# Supplementary note: stepwise redesign of a nanobody against a YceI protein from Thermonema

## Target and starting point

The target is the polyisoprenoid-binding protein YceI from Thermonema, a member of a family known for a lipocalin-like barrel fold that holds long isoprenoid lipids. The sequence used here may be one domain of the full protein.

Target sequence: MKTWKVDPTHAVVEFAVPHMVIGEVVGVFQRFEASLKVPSLEFEQAQLSARIETASIFTNHEPRDKHLCSADFFDTEHFPYMTFESRRFVSKGNRTYDIEGMLEIKGRALPFTLHAQYKGLQMDPWGNDRLGFAAEGKLNRILWGLTWNNLLQNGAYLIGHEVRLRIACELITEEAYKKLFAQG

The binder is a nanobody of 123 residues, numbered sequentially along the chain rather than by an antibody scheme.

Starting binder sequence: QVQLVESGGGLVQAGGSLRLSCAASGFLSNTWAEGWYRQAPGKEREFVAAIRWFDDSTYYADSVKGRFTISRDNAKNTVYLQMNSLKPEDTAVYYCAVKILRRTGTARLITYWGQGTQVTVSS

A model of the two together, with the target as the first chain:
């Protein structure tokens, strides 16, 4: 059983939500941590734990970012983190996995599945192993209580309910992770 | 711009204790870790201790494990280093540091340094 940690300099957590029916708001969460515990790269036996700081939301528009942190959305003062805890990795073939687990947002923990692709193992020039992953997910934000919206004159909603997630990351060993503290 | 101000250094006899403080201002919300480094005369700066912003987990250089304790007060944006059982080889300028994760362009860790505080341990 080995623990792998996300390398923060090679990771992204991105989301997109429809806006005005015809567009999208795209953003990222800038602060997050995840660990993968896995025996011998046997991913169906793996456990993923992830935590995202909600106040780190960034859409490149300060008034929108403040609104997203308010009680209308994440309410980051009272709910500083979103969490995901996996329950099962299900192989779908071709290095792909459905990662089933519980996603907690604003105090509501609900079943959620990430669709992941294992990109492989590489050794860096210093002999440290790296795992590559990409993952996607879709969620209905209303189920977690992220319900703020407005109606347009044509009866459509200003903001869509389906949020698309895209994640790409490299995982490093716990030993390599500690080296990030030593670098000046 | 991040500014770090160390305090609490001084002269102490071997076996004694000191507590260093590092007050941060101008601090961005993208802090990854806070820590302490030291540089003795004629030597390279070396890692002493770090605390992760995310979960308060702590890391120590082998030379200080069991003697030094890093802690953080989030309300004051202040990091502390409690140094016990001090030895003459702990004599150094101690620097506070903050590692900021920047995600504009290529993601990277950028270290900001304080001015340093002198710790001198006499035998």
């Amino acid at each position: 059983m080995k623990t792998w940690k996300v390398d923060p300099t090679h990771a992204v957590v991105e989301f997109a939500v429809p806006h005005m029916v015809i567009g999208e708001v795209v953003g990222v969460f800038q602060r997050f941590e995840a660990s993968l515990k896995v025996p011998s790269l046997e991913f169906e036996q793996a456990q993923l734990s992830a935590r995202i700081e909600t106040a780190s939301i960034f859409t490149n528009h300060e008034p929108r970012d403040k609104h997203l942190c308010s009680a209308d959305f994440f309410d980051t003062e009272h709910f500083p983190y979103m969490t995901f805890e996996s329950r099962r990795f299900v192989s779908k073939g071709n290095r792909t996995y459905d990662i089933e687990g519980m996603l907690e947002i604003k105090g509501r923990a609900l079943p959620f599945t990430l669709h992941a692709q294992y990109k492989g193992l590489q050794m860096d020039p210093w002999g440290n192993d790296r795992l590559g992953f990409a993952a996607e997910g879709k969620l209905n934000r209303i189920l977690w209580g992220l319900t703020w919206n407005n109606l347009l004159q044509n009866g459509a909603y200003l903001i869509g309910h389906e949020v698309r997630l895209r994640i790409a990351c490299e995982l490093i060993t716990e030993e390599a992770y500690k080296k990030l503290f030593a670098q000046g | 711009q991040v500014q770090l101000v160390e305090s609490g250094g001084g002269l102490v006899q071997a076996g004694g204790s000191l507590r260093l403080s590092c007050a941060a201002s101008g601090f961005l919300s993208n802090t990854w870790a806070e820590g302490w480094y030291r540089q003795a005369p004629g030597k390279e700066r070396e890692f002493v201790a770090a605390i992760r912003w995310f979960d308060d987990s702590t890391y120590y250089a082998d030379s200080v494990k069991g003697r030094f304790t890093i802690s953080r007060d989030n309300a004051k944006n202040t990091v502390y280093l409690q140094m016990n059982s001090l030895k003459p080889e702990d004599t150094a300028v101690y620097y506070c540091a903050v590692k900021i994760l920047r995600r504009t362009g290529t993601a990277r860790l950028i270290t900001y340094w304080g001015q340093g505080t002198q710790v001198t341990v006499s035998s």

Both the modelled complexes and the verdicts on binding come from computation; none of them has been measured.

The site on the target combines two kinds of surface. One is a greasy patch near the C-terminal end, where the target's L180, F181 and A182 lie in a helix with Y177 and K178. The other is more polar: strands carrying K5, R31, E33, R51 and E53, with F32 and Y81 among them, and loops that include P8, T9 and Q30.

In the starting model, the binder's CDR1 residue W32 covers P8, Y177, L180 and F181, and A33, F47, A50 and Y59 also meet F181. From CDR2, R52 pairs with the target's E33, while F54 lies against F32, E33, R51 and Y81. From CDR3, R103 hydrogen-bonds to the target backbone at P8, A11 and Q30. Each step below is made on the best design so far, called the incumbent.

## Step 1: R52K

Engineered into the starting design, the R52K substitution is predicted to tighten binding to the target, so it is carried forward. Position 52 is in CDR2. Arginine there forms a salt bridge with the target's E33, hydrogen-bonds to Y177 and touches F181, with the like charge of K5 nearby. Lysine keeps the salt bridge and the hydrogen bond but gives up F181. Elsewhere, the binder's W53 and F54 gain contact with the target's R31, while D55 comes near E33, a like charge. Lysine preserves the positive charge that E33 calls for, but the contacts at position 52 do not themselves show why it should outdo arginine.

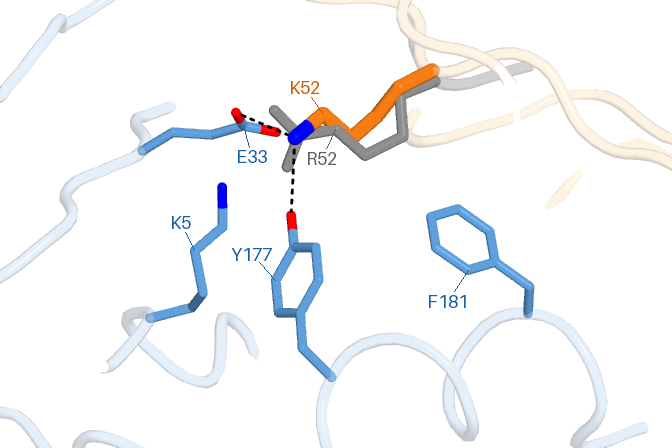
Close-up of R52K, with the old side chain in gray, the new one in orange and the target's K5, E33, Y177 and F181 in blue. These views use one predicted model apiece and draw its polar contacts as dashes; only those that persist from model to model count as bonds in the text.

## Step 2: K52Q

The K52Q mutant should, by prediction, bind the target less avidly than the incumbent, and K52 stays. Glutamine retains the hydrogen bond to the target's Y177 and gains contact with F181. It loses the salt bridge with E33 and the packing against E33 and Y177, though it also escapes the like charge of K5. The likely reason is charge: a neutral side chain cannot pair ionically with E33.

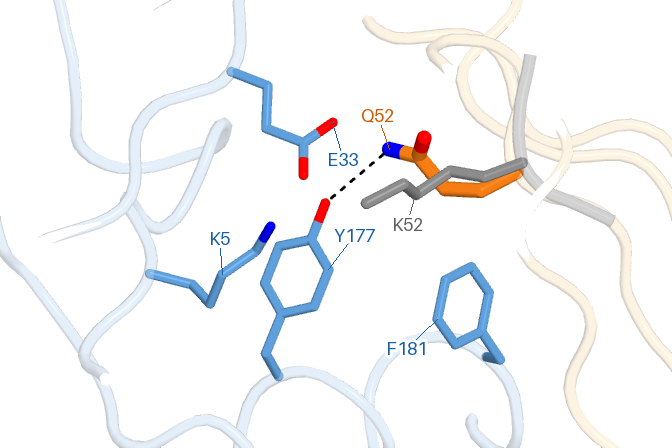
Close-up of K52Q, showing the target's K5, E33, Y177 and F181.

## Step 3: D55S

The binder bearing D55S is predicted to stick to the target worse than the incumbent, so D55 is retained. This CDR2 aspartate sits near the target's E33, two negative charges close together. Serine removes that clash and hydrogen-bonds to E33, and the backbone of the binder's F54 gains a hydrogen bond to Y81. Against this, the binder's K52 loses its packing on E33 and Y177. The local changes look favorable on paper, and the contacts do not clearly explain the poorer result.

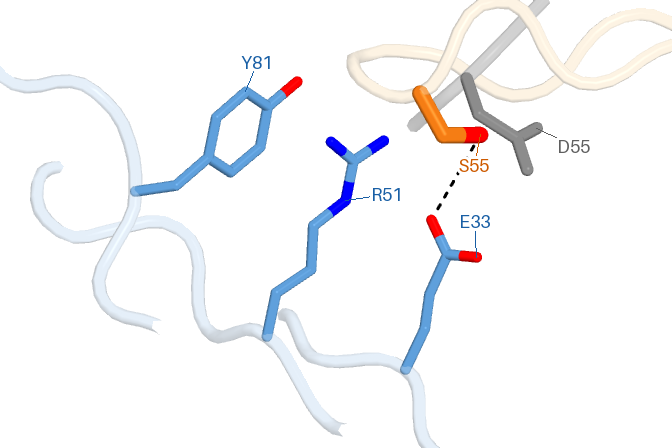
Close-up of D55S, showing the target's E33, R51 and Y81.

## Step 4: E34M and A107I

Engineered together into the incumbent, the E34M and A107I substitutions are predicted to tighten binding, and both are carried forward. Position 34, in CDR1, has no steady contact with the target either before or after. Position 107, in CDR3, meets the target's T9 as alanine and still does as isoleucine. The backbone of F54 gains a hydrogen bond to Y81, while W53 loses its contact with R31. Isoleucine's larger nonpolar surface may help beside T9, but the two substitutions arrive together and their shares cannot be separated.

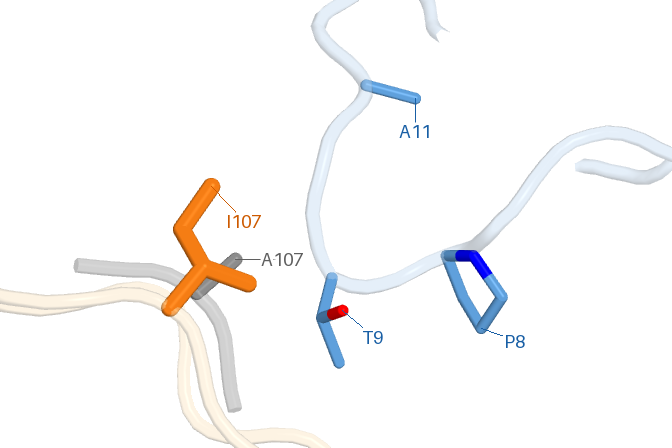
Close-up of A107I, showing the target's P8, T9 and A11.

## Step 5: W32N, A33D and L101I

The mutant carrying W32N, A33D and L101I should, by prediction, bind the target far less avidly than the incumbent; none of the three is kept. In the incumbent, W32 covers P8, Y177, L180 and F181, A33 touches F181, and L101 in CDR3 rests on P8. For the triple mutant, the model offers no arrangement reliable enough to read contacts from. A plausible cause is polarity, since asparagine and a charged aspartate replace nonpolar side chains facing a greasy patch. Which substitution does the most harm remains open.

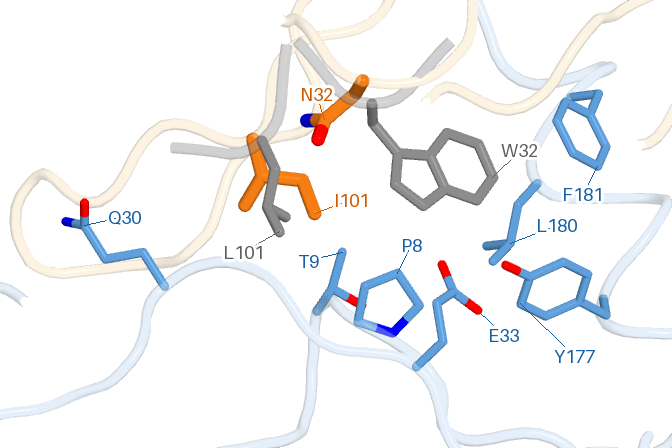
Close-up of W32N and L101I, laid onto the earlier design's pose, showing the target's P8, T9, Q30, E33, Y177, L180 and F181.

## Step 6: K99H and I107R

The binder bearing K99H and I107R is predicted to stick to the target far worse than the incumbent, and both positions revert. K99, in CDR3, packs against the target's F181, and its side chain hydrogen-bonds to the backbone of Q183. I107 lies against T9. Once both are changed, no trustworthy placement of the binder emerges. The substitutions trade lysine for a shorter, less basic side chain and a nonpolar one for a charged one; either could contribute, and this pair does not tell them apart.

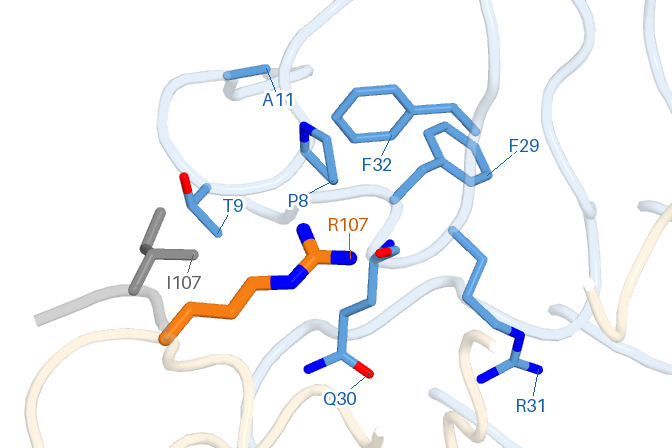
Close-up of I107R, laid onto the earlier design's pose, showing the target's P8, T9, A11, F29, Q30, R31 and F32.

## Step 7: R103K and I107L

Engineered together into the incumbent, the R103K and I107L substitutions are predicted to loosen binding, so R103 and I107 remain. In CDR3, the side chain of R103 hydrogen-bonds to the target backbone at P8, A11 and Q30 and packs on Q30 and F32. Lysine at 103 holds no steady contact at all, whereas leucine at 107 still meets T9. The loss at 103 is the more visible change, and suggests that positive charge alone does not replace arginine's larger hydrogen-bonding group. The pairing still leaves some doubt about leucine's part.

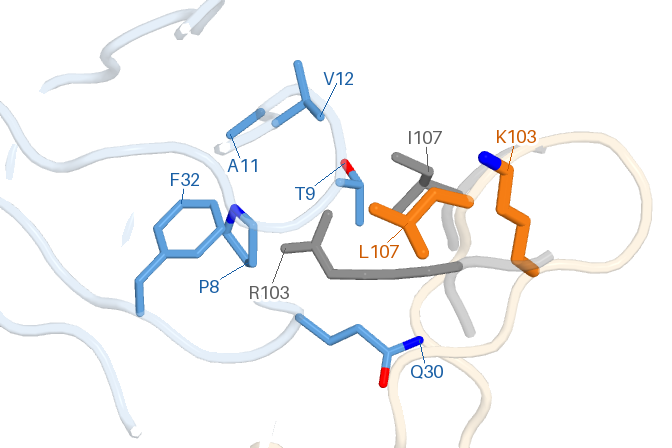
Close-up of R103K and I107L, showing the target's P8, T9, A11, V12, Q30 and F32.

## Step 8: F54H, Y59N and R108Q

The mutant carrying F54H, Y59N and R108Q should, by prediction, bind the target far less avidly than the incumbent, which stands unchanged. In CDR2, F54 packs on the target's F32, E33, R51 and Y81, and Y59 on Y177, K178 and F181. R108, in CDR3, only grazes T9. The modelled complex with all three changes is too uncertain to yield contacts. Two broad aromatic contacts give way to more polar side chains, a likely source of the loss, though the individual effects stay hidden.

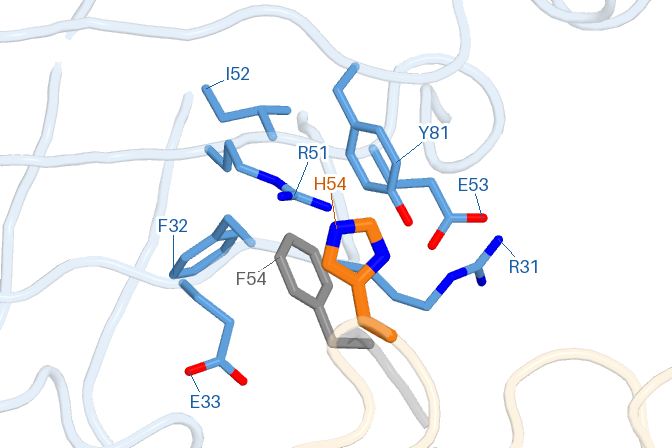
Close-up of F54H, laid onto the earlier design's pose, showing the target's R31, F32, E33, R51, I52, E53 and Y81.

## Step 9: I107Y

The binder bearing I107Y is predicted to stick to the target worse than the incumbent, so isoleucine stays. Tyrosine keeps the contact with the target's T9, but the neighboring binder residue R103 no longer packs on F32. Being alone, this substitution isolates the position: the bulkier aromatic side chain probably fits less well here, even though it still reaches T9.

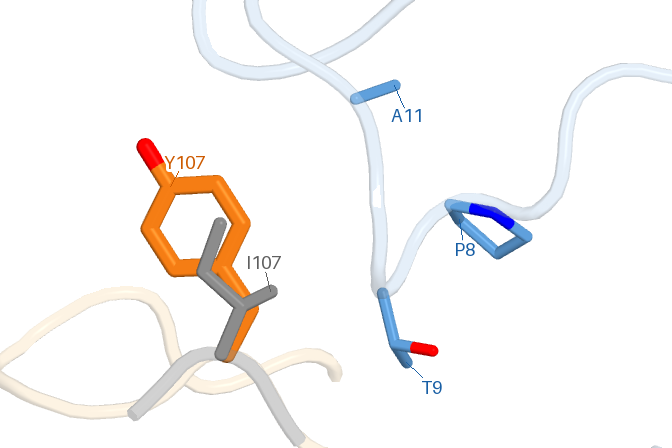
Close-up of I107Y, showing the target's P8, T9 and A11.

## Step 10: T31V, W32F and W53A

Engineered together into the incumbent, the T31V, W32F and W53A substitutions are predicted to tighten binding, and all three are carried forward. Phenylalanine at 32 still covers the target's P8, L180 and F181 but releases Y177. Valine at 31 merely brushes R31, where threonine has no steady contact, and position 53 has none before or after. In the framework, Y37 exchanges packing on F181 for packing on A182. Phenylalanine is smaller than tryptophan yet still aromatic, which may suit the greasy patch, but the gain belongs to the trio.

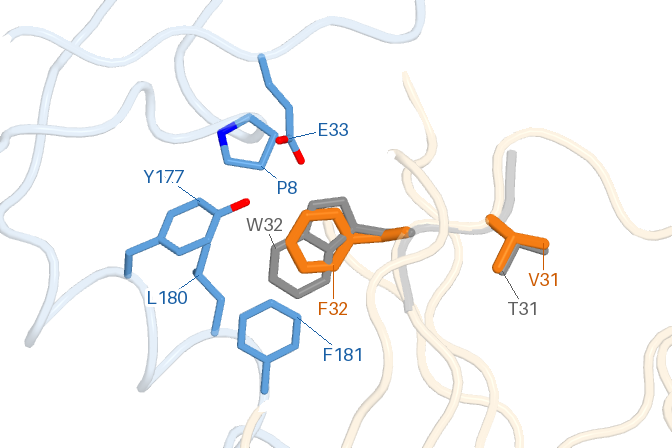
Close-up of W32F and T31V, showing the target's P8, E33, Y177, L180 and F181.

## Step 11: L109V

The L109V mutant should, by prediction, bind the target less avidly than the incumbent, and L109 is kept. This CDR3 leucine packs on the target's T9 and L180. Valine leaves only a faint touch on T9 and loses L180. The simplest inference is size: the shorter side chain covers less nonpolar surface.

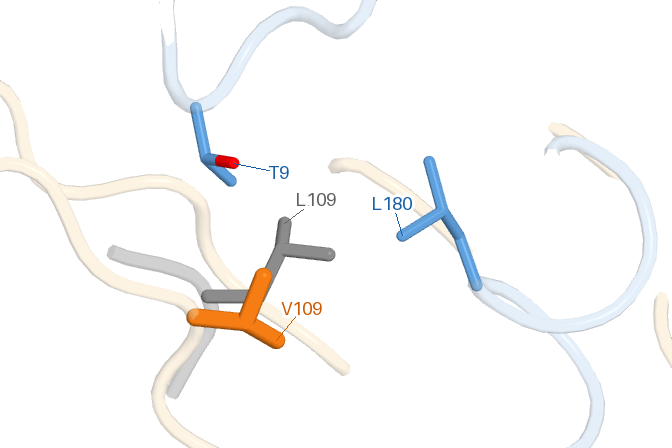
Close-up of L109V, showing the target's T9 and L180.

## Step 12: D55E

The binder bearing D55E is predicted to stick to the target far worse than the incumbent, so D55 stays again. Glutamate has the same negative charge and remains close to the target's E33, while F54 adds a contact with E53. The listed contacts do not account for so large a drop. The extra length of glutamate may be poorly tolerated, but that is only a tentative reading.

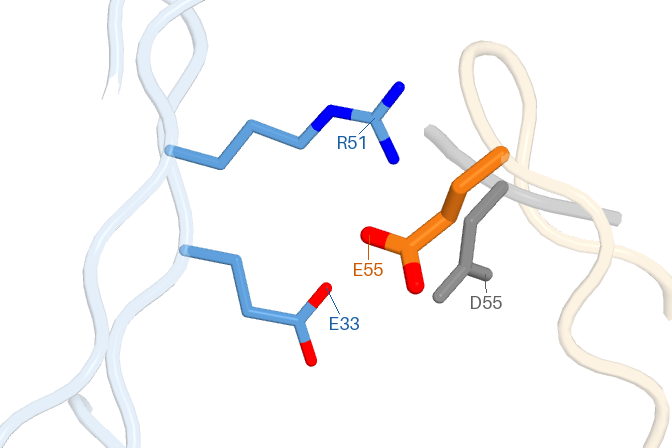
Close-up of D55E, showing the target's E33 and R51.

## Step 13: R103Q

Engineered into the incumbent, the R103Q substitution is predicted to loosen binding, and R103 is retained. Glutamine has no steady contact with the target, so the hydrogen bonds to the backbone of P8, A11 and Q30 vanish along with the packing on Q30 and F32. Nearby, L101 and L109 lose T9, and Y37 loses A182. Tested alone, this substitution supports a real role for arginine, probably because glutamine is shorter and uncharged.

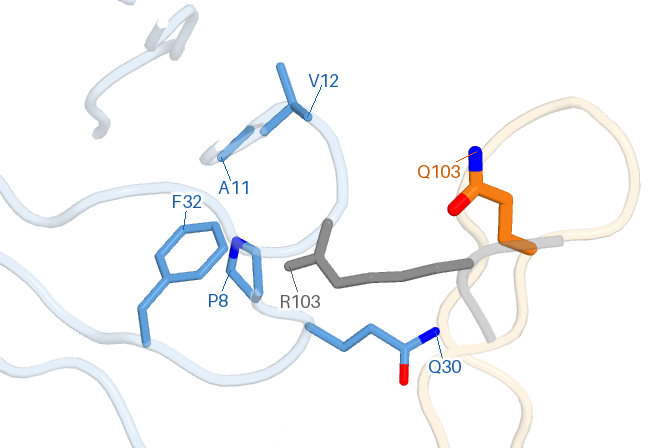
Close-up of R103Q, showing the target's P8, A11, V12, Q30 and F32.

## Step 14: F32P and F54L

The mutant carrying F32P and F54L should, by prediction, bind the target far less avidly than the incumbent; neither substitution is kept. F32 packs on the target's P8, L180 and F181, and F54 on R31, F32, E33, R51 and Y81. With both replaced, the model settles on no dependable pose. Proline and leucine are nonpolar, so greasiness alone seems insufficient, and the loss of two aromatic rings is a reasonable suspect. Their separate costs are unknown.

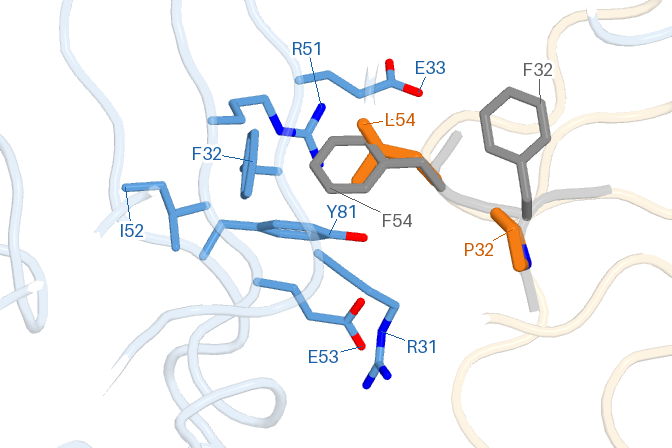
Close-up of F54L and F32P, laid onto the earlier design's pose, showing the target's R31, F32, E33, R51, I52, E53 and Y81.

## Step 15: K52R and I107A

The binder bearing K52R and I107A is predicted to stick to the target far worse than the incumbent, so K52 and I107 remain. Arginine keeps the salt bridge with the target's E33, the hydrogen bond to Y177 and the contact with F181, but no longer packs on E33 or Y177. Alanine still meets T9. Elsewhere, L101 loses T9, and D55 is no longer close to E33. Alanine's smaller nonpolar surface may matter, yet the contacts do not explain the size of the loss or divide it between the two positions.

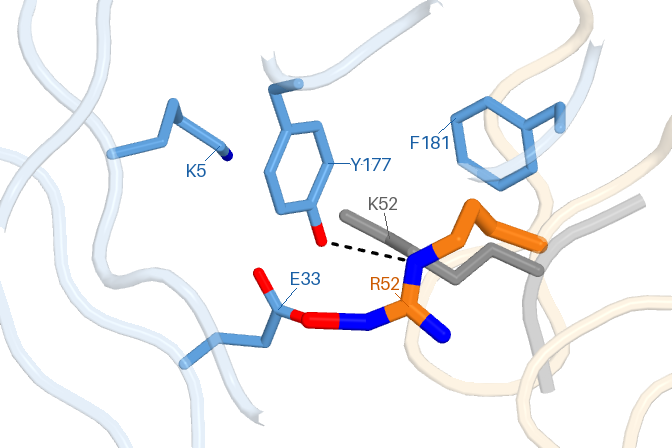
Close-up of K52R, showing the target's K5, E33, Y177 and F181.

## Step 16: N30H and F54N

Engineered together into the incumbent, the N30H and F54N substitutions are predicted to loosen binding by a large margin, and both are dropped. N30, in CDR1, hydrogen-bonds to the target's R31 and packs on it; F54 has its broad contact with R31, F32, E33, R51 and Y81. No credible pose survives the double change. Replacing a large aromatic side chain with a small polar one is a likely contributor, but the share due to N30H cannot be judged.

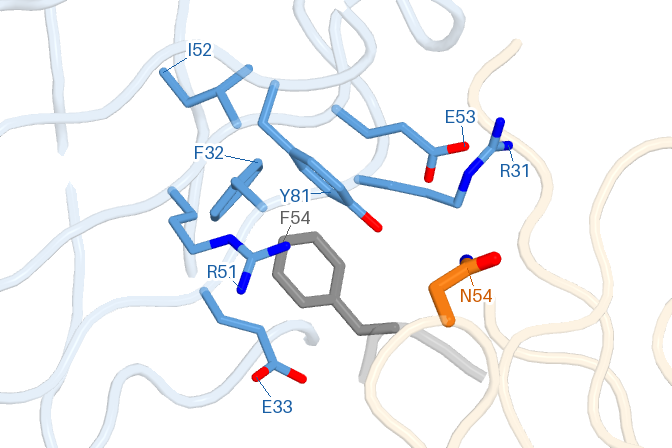
Close-up of F54N, laid onto the earlier design's pose, showing the target's R31, F32, E33, R51, I52, E53 and Y81.

## The final design

The best design overall is the one reached with T31V, W32F and W53A, which also carries R52K, E34M and A107I. It is predicted to bind far better than the starting design, and its modelled interface earns moderate confidence.

Final binder sequence: QVQLVESGGGLVQAGGSLRLSCAASGFLSNVFAMGWYRQAPGKEREFVAAIKAFDDSTYYADSVKGRFTISRDNAKNTVYLQMNSLKPEDTAVYYCAVKILRRTGTIRLITYWGQGTQVTVSS

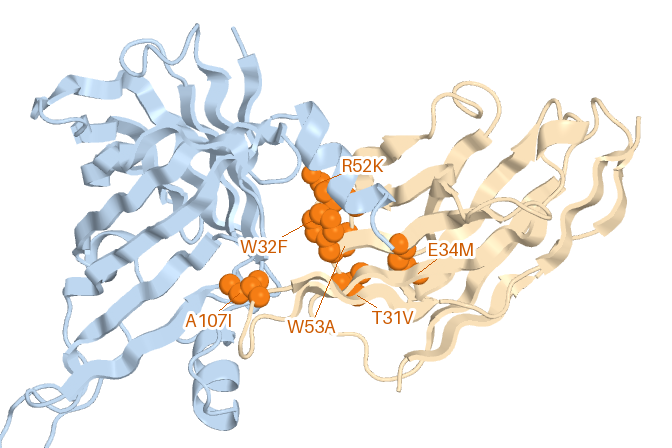
The whole final complex, with the target in pale blue, the binder in pale orange and the side chains that differ from the start as orange spheres.

## What this target wants from a binder

The predictions favor an aromatic side chain at binder position 32, against the target's P8, L180 and F181. Phenylalanine serves in the final design, while asparagine and proline both appear in combinations that fare far worse. They also favor phenylalanine at 54, facing R31, F32, E33, R51 and Y81: histidine, leucine and asparagine each belong to a much weaker design, though never alone.

At 52, a positive charge opposite the target's E33 looks valuable. Lysine is preferred to arginine when tested alone, and neutral glutamine falls short. At 55, aspartate is favored over both serine and glutamate in single tests, despite its closeness to E33; the contacts do not say why.

In CDR3, arginine at 103 is the clearest requirement, since its side chain reaches the target backbone at P8, A11 and Q30 and neither lysine nor glutamine holds on. Leucine at 109 is preferred to valine. Isoleucine at 107 is the best choice seen beside T9: tyrosine loses on its own, while arginine, leucine and alanine lose only in company.

The binder's A33, Y59 and K99 also touch the F181 region. Changes there coincide with large predicted losses, but always alongside other substitutions, so keeping them is prudent rather than proven. What the predictions advise against is placing polar or charged groups on the greasy patch, trimming the nonpolar contacts around T9 and L180, and giving up the positive charge facing E33.